The site on this target, a DUF6287 domain-containing protein from Streptococcus, is rich in glycine, with a few hydrophobic, polar and charged side chains among its strands and loops. Glycine has no side chain to grip, so the chemical problem was how to bind a surface made in good part of backbone.

Target sequence: MGKRCYVWSGALQAKSVYDYEQQSVNDIDLSAISKGNYESLVGTWRNGKGDTLVIQADGYVVSTVSGRIGEESLGGAFRYESDGIPYIGMSNGYTGGLIALLKIGFKTEDDNSDTSKPRIVPTQNGVYNLPSDVYYYHQ

The binder was a 113-residue nanobody, with this starting sequence: EVQLVESGGGVVQPGGSLRLSCVASRITVSTLFIAWYRQTPGNQRDWLATIFSNGRTKYADSVKGRFTVSRDNAKNTVYLQMNSLRPEDTALYYCRDLFWQYWGQGTLVTVSS

Backbone model:
């Protein structure tokens, strides 16, 4: 992954457990998100550094990162990468990046997060061996 | 492969109007964040406007009030309506998926008397 990580990829299946309508009400709903329904992301997400993302149902986001407030929108680049990790775009309209969407129980290589909870993580270089304090958890 | 093709450029007098088109193929345009840019020789490309997948729009200060971006889902097309054109709007205009790094050929707009 040497460039910004967006690529048109064939669909990789979510875990089969979720294909049987076992979507937890407290979990990220990847199928809905792929269709522009962000209800499972609504609310406040906070990482270990105290940064926040406040997400509204229409995908509007107010971020606070290192004390700086930003306004963003979700959408645009929903896809699975070749490693099976789902991402969505987030942008202020001028610049943008990707957010990894990690469901309950999904584990990445060298995962330092609490995998018993859904988490999201903005990233430019995938989710390789990230510090534990960069993962955002729903509040 | 996703393709976005610009068209609708031409020659127009100052104060005139022109509508550019950005036609998407192999993807539904309402799933994209589409941004418009322009470039004059010897300069970097300047961001002008974005339409988000939810239909919200943002504009650079230099074009706010004169340019409007819109989307027609039935035609899988994003438009840039340019009004009150000025000679300094002369440029090659591009549309791009905000998260895609490649540029098309663009469409040339010339504003001159």

All structures and binding effects described here were predicted by computation, and none was measured. Residues are numbered sequentially along each chain, without an antibody numbering scheme. At each step, a script mutated the working design, the best so far, and the variant was compared with it.

## Step 1: F33Y

The CDR1 mutation F33Y ranked worse. Neither the start nor the variant could be placed reliably on the target, so contacts could not explain the cost of the added hydroxyl.

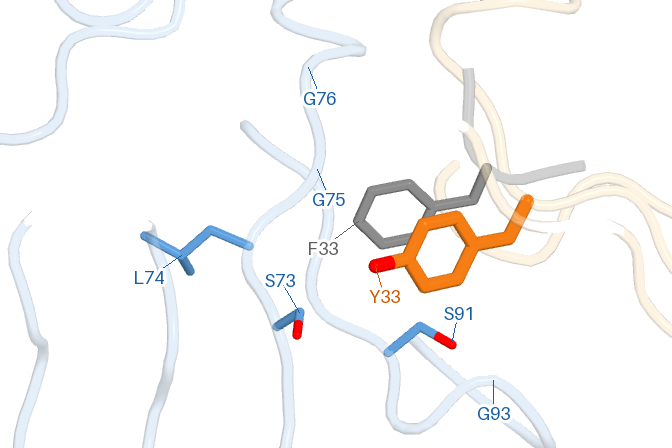
F33Y near target Ser73 to Gly76, with the old side chain in gray, the new one in orange and target residues in blue. Here and below, any dashes link polar atoms that lie close in one sampled model; the text counts only contacts that most of the models share.

## Step 2: F99V

With F99V in CDR3, predicted affinity was far higher, and the variant became the working design. A well-defined complex appeared, with Val99 against target Gly76, Gly89 and Leu98. The phenyl ring had probably been too bulky to let the binder approach this glycine-lined patch.

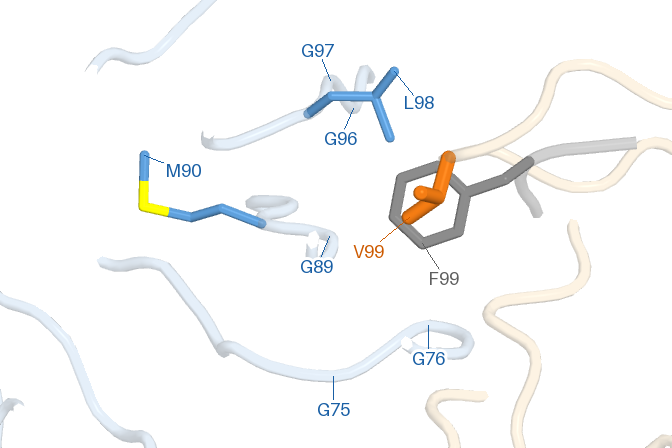
F99V with target Gly76, Gly89 and Leu98.

## Step 3: W100F

The calculation strongly disfavored W100F in CDR3. Trp100 had hydrogen-bonded to the backbone of target Gly76 and Ala77 while lying against Arg79, Glu81, Tyr87 and Leu98. Phe100, smaller and without a hydrogen-bond donor, touched only target Ala77 and Arg79. Binder Thr31 also lost its packing against target Ala77, and binder Tyr102 its hydrogen bond to target Arg79. The indole seemed to matter for both its breadth and its NH.

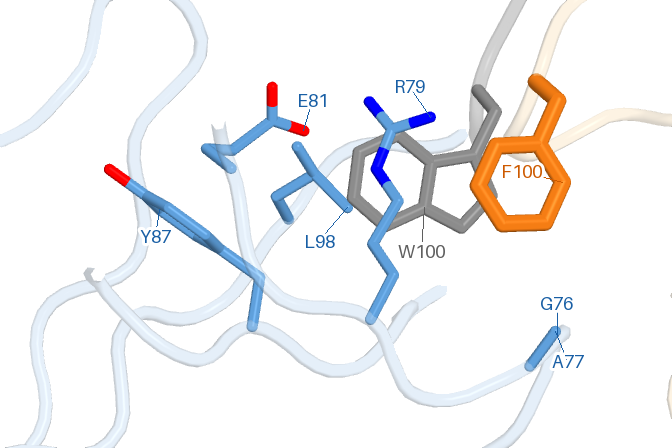
W100F with target Ala77, Arg79, Glu81 and Tyr87.

## Step 4: T31P/F33G

The CDR1 pair T31P/F33G ranked far worse. Binder Thr31 had made backbone-to-backbone hydrogen bonds with target Gly76 and Ala77, and binder Phe33 had covered target Ser73 to Gly76 and Ser91. The variant had no dependable binding mode. Proline lacks a backbone NH and glycine removes the ring, so either could have been responsible.

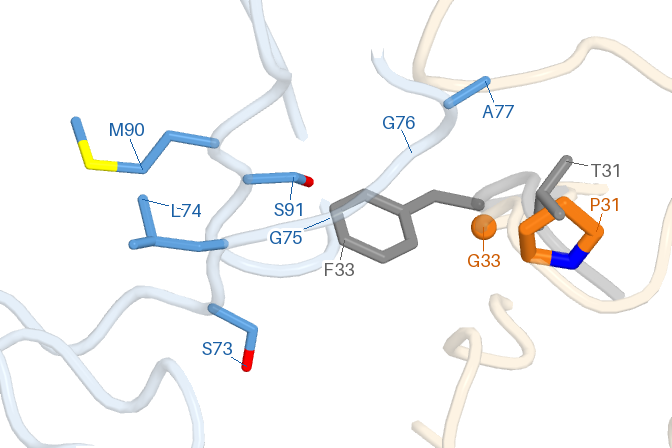
T31P/F33G laid onto the earlier design's pose, beside target Ser73 to Ala77.

## Step 5: W100Y

Predicted affinity was lower with W100Y. Tyr100 hydrogen-bonded to target Arg79 and Glu81, but gave up tryptophan's backbone bonds and its packing against Glu81 and Tyr87. Binder Ser53 gained a bond to the target Gly76 backbone, while binder Thr31, Phe33 and Tyr102 lost contacts with target Gly76, Leu74 and Arg79, respectively. The hydroxyl may explain why tyrosine cost less than phenylalanine, although it did not replace the indole.

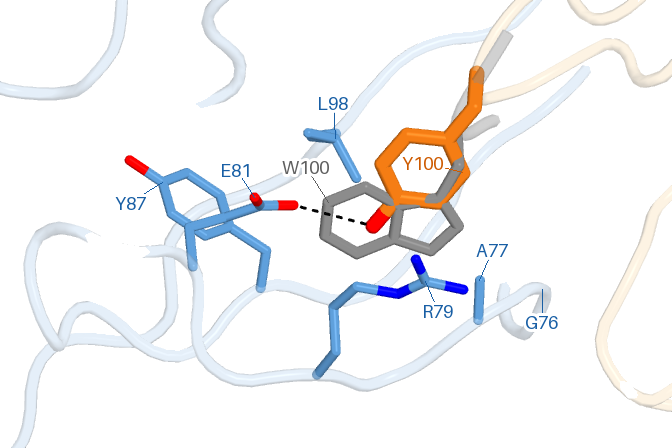
W100Y with target Arg79, Glu81 and Leu98.

## Step 6: K58I

K58I in CDR2 left the ranking essentially unchanged and was not kept. Binder Lys58 had hydrogen-bonded to the target Asn92 backbone, whereas Ile58 rested on target Gly93 and Tyr94. Binder Ile27 gained contact with target Ala77, but binder Trp47 and Arg56 lost hydrogen bonds to target Gly93 and Ser73. Nonpolar gains apparently offset polar losses.

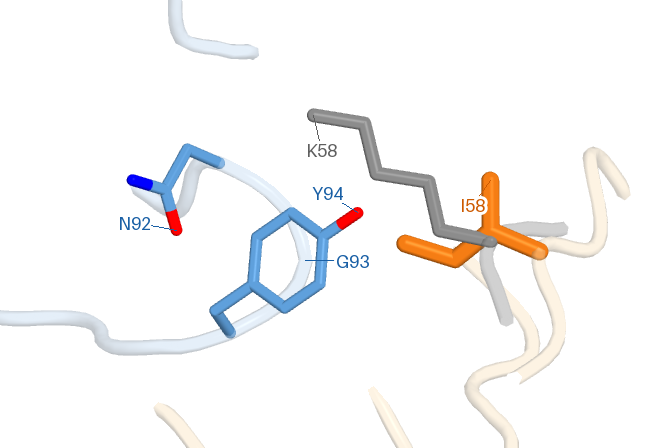
K58I with target Asn92, Gly93 and Tyr94.

## Step 7: T31S

The calculation was indifferent to T31S, and threonine stayed. Ser31 retained the backbone bond and packing with target Ala77, though not the bond to Gly76. Threonine's methyl group therefore seemed to contribute little.

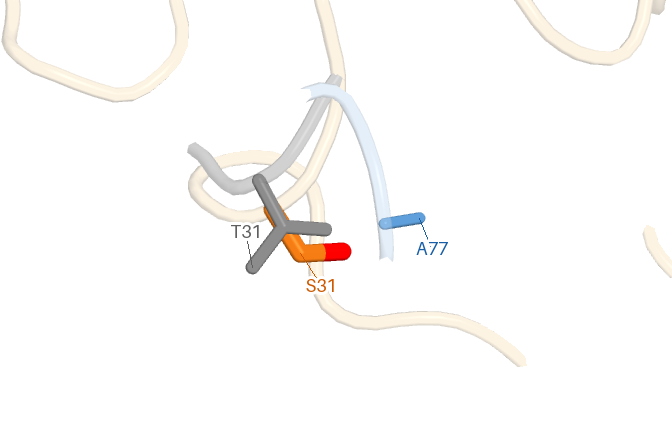
T31S beside target Ala77.

## Step 8: Q101E

Q101E in CDR3 was disfavored by the calculation. Gln101 had only grazed target Gly96, and Glu101 made no lasting contact. So small a contact change did not explain the result, although a negative charge may be unwelcome here.

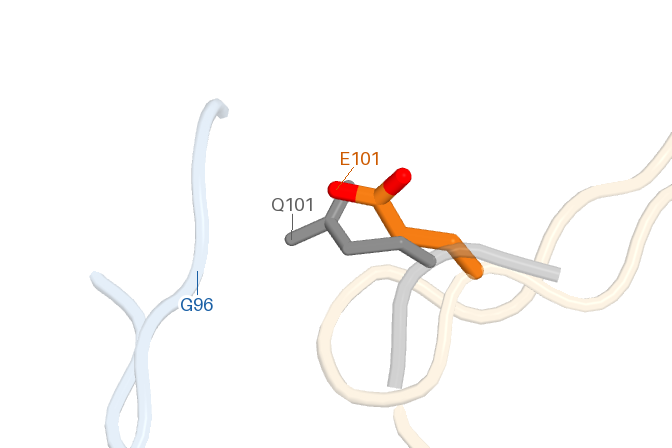
Q101E near target Gly96.

## Step 9: N54R/V99A

The double mutation N54R/V99A ranked better and was carried forward. In CDR2, Asn54 had made no persistent contact, whereas Arg54 reached the backbone of target Gly36. Ala99 kept only target Gly89 of valine's partners. Binder Ile27 and Phe33 gained packing against target Ala77 and Gly89, and binder Gln101 now hydrogen-bonded to the target Gly96 backbone. Bonds from binder Arg56 to target Ser73 and from binder Trp100 to target Gly76 disappeared. Arginine's reach or alanine's smaller size could have helped, but their effects were not separated.

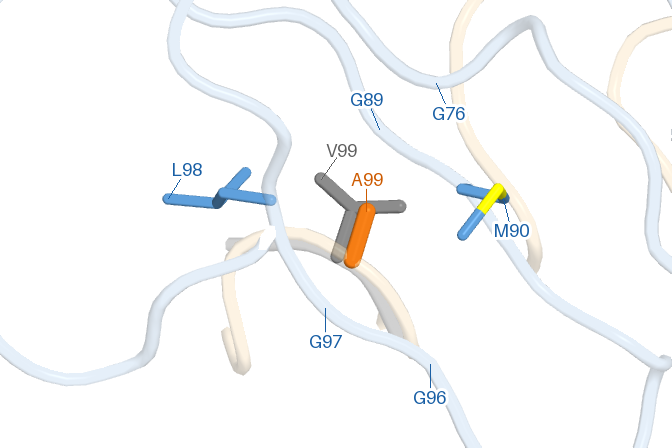
V99A with target Gly76, Gly89 and Leu98.

## Step 10: A99R/W100I

Predicted affinity was far lower for A99R/W100I. Ala99 had sat against target Gly89, and Trp100 had spanned target Ala77, Arg79, Glu81, Tyr87 and Leu98; the variant could not be positioned with confidence. Crowding at position 99 and loss of the indole were both plausible causes.

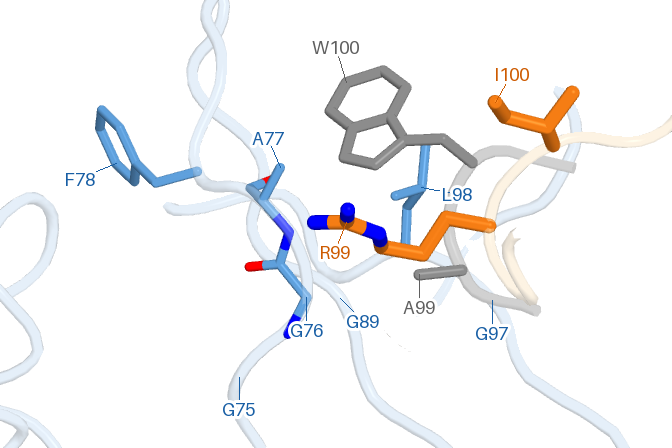
A99R/W100I laid onto the earlier design's pose, near target Ala77, Gly89 and Leu98.

## Step 11: T31G

The calculation favored T31G, which entered the working design. Thr31 had by then been bonding to and resting on target Ala77; Gly31 instead formed a backbone-to-backbone hydrogen bond with Gly76. Binder Leu32 settled against both target residues, while binder Leu98 and Ala99 lost packing with target Tyr94 and Gly89. Since serine had been neutral, the benefit may have required complete removal of the side chain, or glycine's backbone freedom, to reseat CDR1.

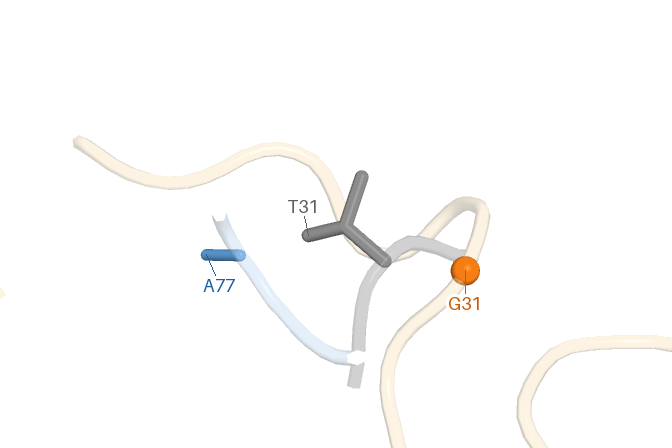
T31G beside target Ala77.

## Step 12: R26Y/G31R

R26Y/G31R, both in CDR1, ranked far worse. Arg26 had brushed target Arg79, and Tyr26 found no stable partner. Arg31 hydrogen-bonded to the backbones of target Ser34 and Ala77 instead of Gly76. Binder Ser53, Leu98 and Ala99 gained contacts with target Gly75, Tyr94 and Gly89, but binder Leu32 lost its hold on target Gly76 and Ala77. Undoing that CDR1 arrangement may have hurt, although the contacts did not account for so large a drop, and neither mutation was tested alone.

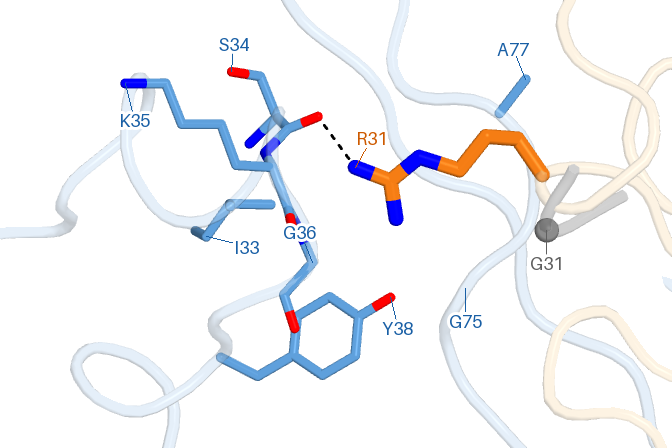
G31R with target Ser34, Gly75 and Ala77.

## Step 13: A99Y

A99Y was strongly disfavored by the calculation. Ala99 had been in light contact with target Gly89, Met90, Gly97 and Leu98, and with tyrosine no reliable complex was predicted. As with the original phenylalanine, there was probably no room for a ring. Sparse contact evidently had not meant ample space.

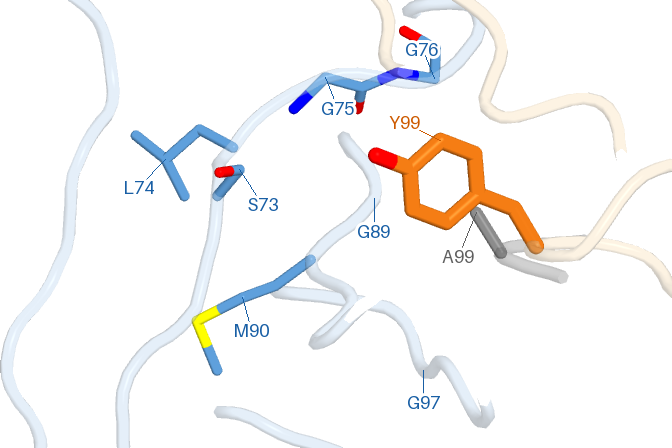
A99Y with target Gly76, Gly89, Met90 and Gly97.

## Step 14: R54L

R54L gave lower predicted affinity. In the working design, Arg54 now lay against target Asp58 and hydrogen-bonded to its backbone, while Leu54 only skimmed that residue. Leucine is shorter and cannot donate a side-chain hydrogen bond. Arginine's positive charge may also have suited the nearby aspartate.

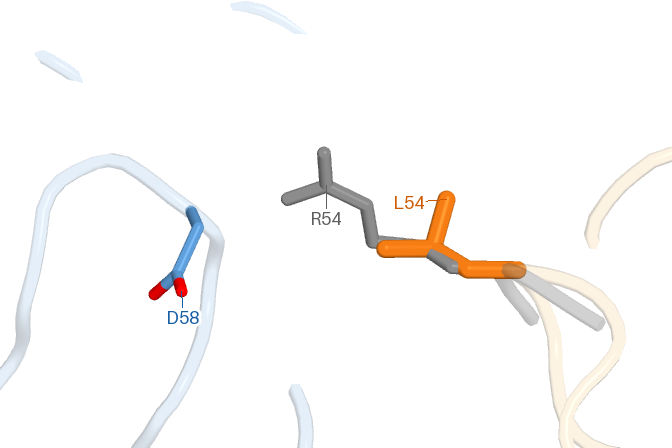
R54L beside target Asp58.

## Step 15: T50E

With T50E in CDR2, the design ranked far worse. Thr50 had rested on target Gly93 and hydrogen-bonded to its backbone, whereas the variant lacked a credible placement. A longer, negatively charged side chain probably could not fit so close to the loop or replace the hydroxyl as a donor.

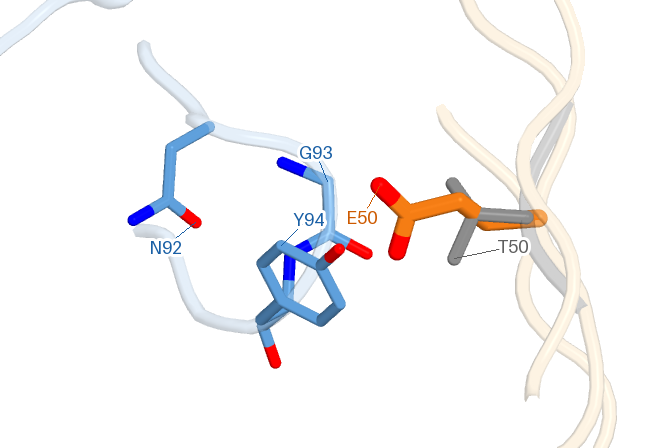
T50E laid onto the earlier design's pose, beside target Asn92, Gly93 and Tyr94.

## Step 16: F33Y/L98V

The calculation weighed heavily against F33Y/L98V. Binder Phe33 had covered target Ser73 to Gly76, Met90 and Ser91, and binder Leu98 in CDR3 had met target Gly93. The variant's binding mode was uncertain. A hydroxyl may have crowded the closely surrounded ring, consistent with step 1, but shortening the leucine could also have contributed.

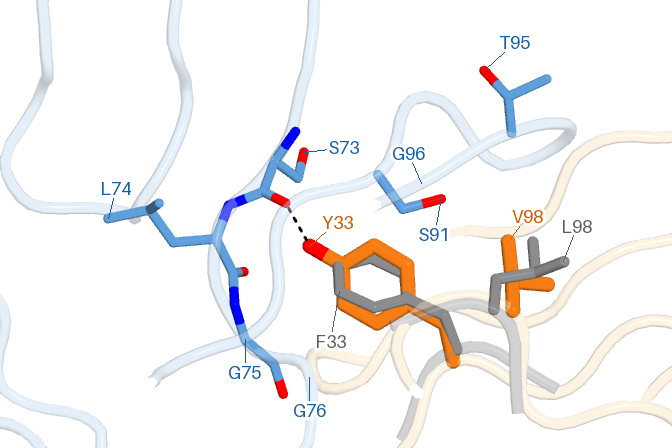
F33Y/L98V near target Ser73 to Gly76, Ser91 and Thr95.

## Step 17: S53L/Q101R

Predicted affinity dropped sharply with S53L/Q101R. Ser53 in CDR2 had lightly touched target Leu74 to Gly76, and Gln101 had bonded to the target Gly96 backbone. No convincing complex emerged for the variant. Both replacements were larger and may have crowded the target backbone, but neither could be singled out.

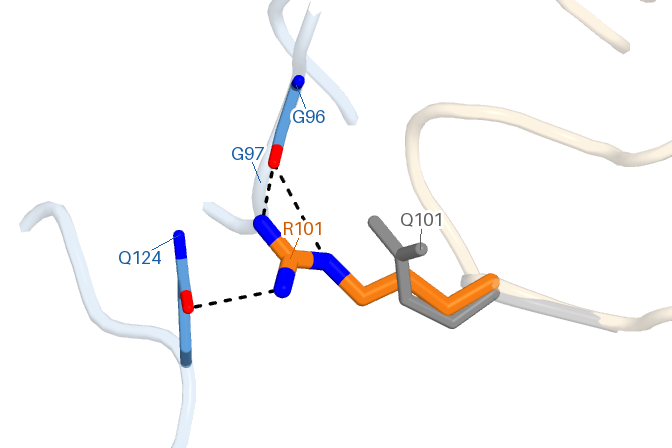
Q101R with target Gly96, Gly97 and Gln124.

## What the target wants from a binder

The best design overall came from step 11 and differed from the start by T31G/N54R/F99A. It ranked far better than the start and had a confidently modelled interface.

Final sequence: EVQLVESGGGVVQPGGSLRLSCVASRITVSGLFIAWYRQTPGNQRDWLATIFSRGRTKYADSVKGRFTVSRDNAKNTVYLQMNSLRPEDTALYYCRDLAWQYWGQGTLVTVSS

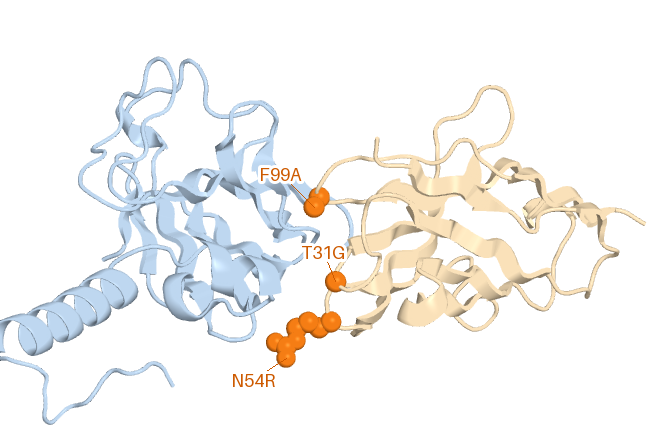
The whole final complex, with the target in pale blue, the binder in pale orange and side chains that differ from the start as orange spheres.

The predictions favored small residues where the binder met the target's glycines most closely: alanine or valine at binder position 99, and glycine at 31, where the backbone bonded to target Gly76 and neighboring Leu32 made contact. Large rings were favored alongside them. Binder Trp100 spanned target Arg79, Glu81, Tyr87 and Leu98 while bonding to Ala77, and binder Phe33 lay over the Ser73 to Gly76 stretch.

Polar contacts in the final model were directed at the target backbone: binder Thr50 to Gly93, Arg54 to Asp58, and Gln101 to Gly96. Binder Lys58 similarly bonded to target Asn92, though isoleucine served about as well there. Binder Trp47, Phe52 and Leu98 added packing around the target's Asn92 to Tyr94 loop.

The predictions argued against aromatic residues at binder position 99, smaller rings at 100, glutamate at 50 or 101, and leucine at 54. With less certainty, they also disfavored tyrosine at 33 and, from paired mutations only, proline or arginine at 31 and bulkier residues at 53 and 101.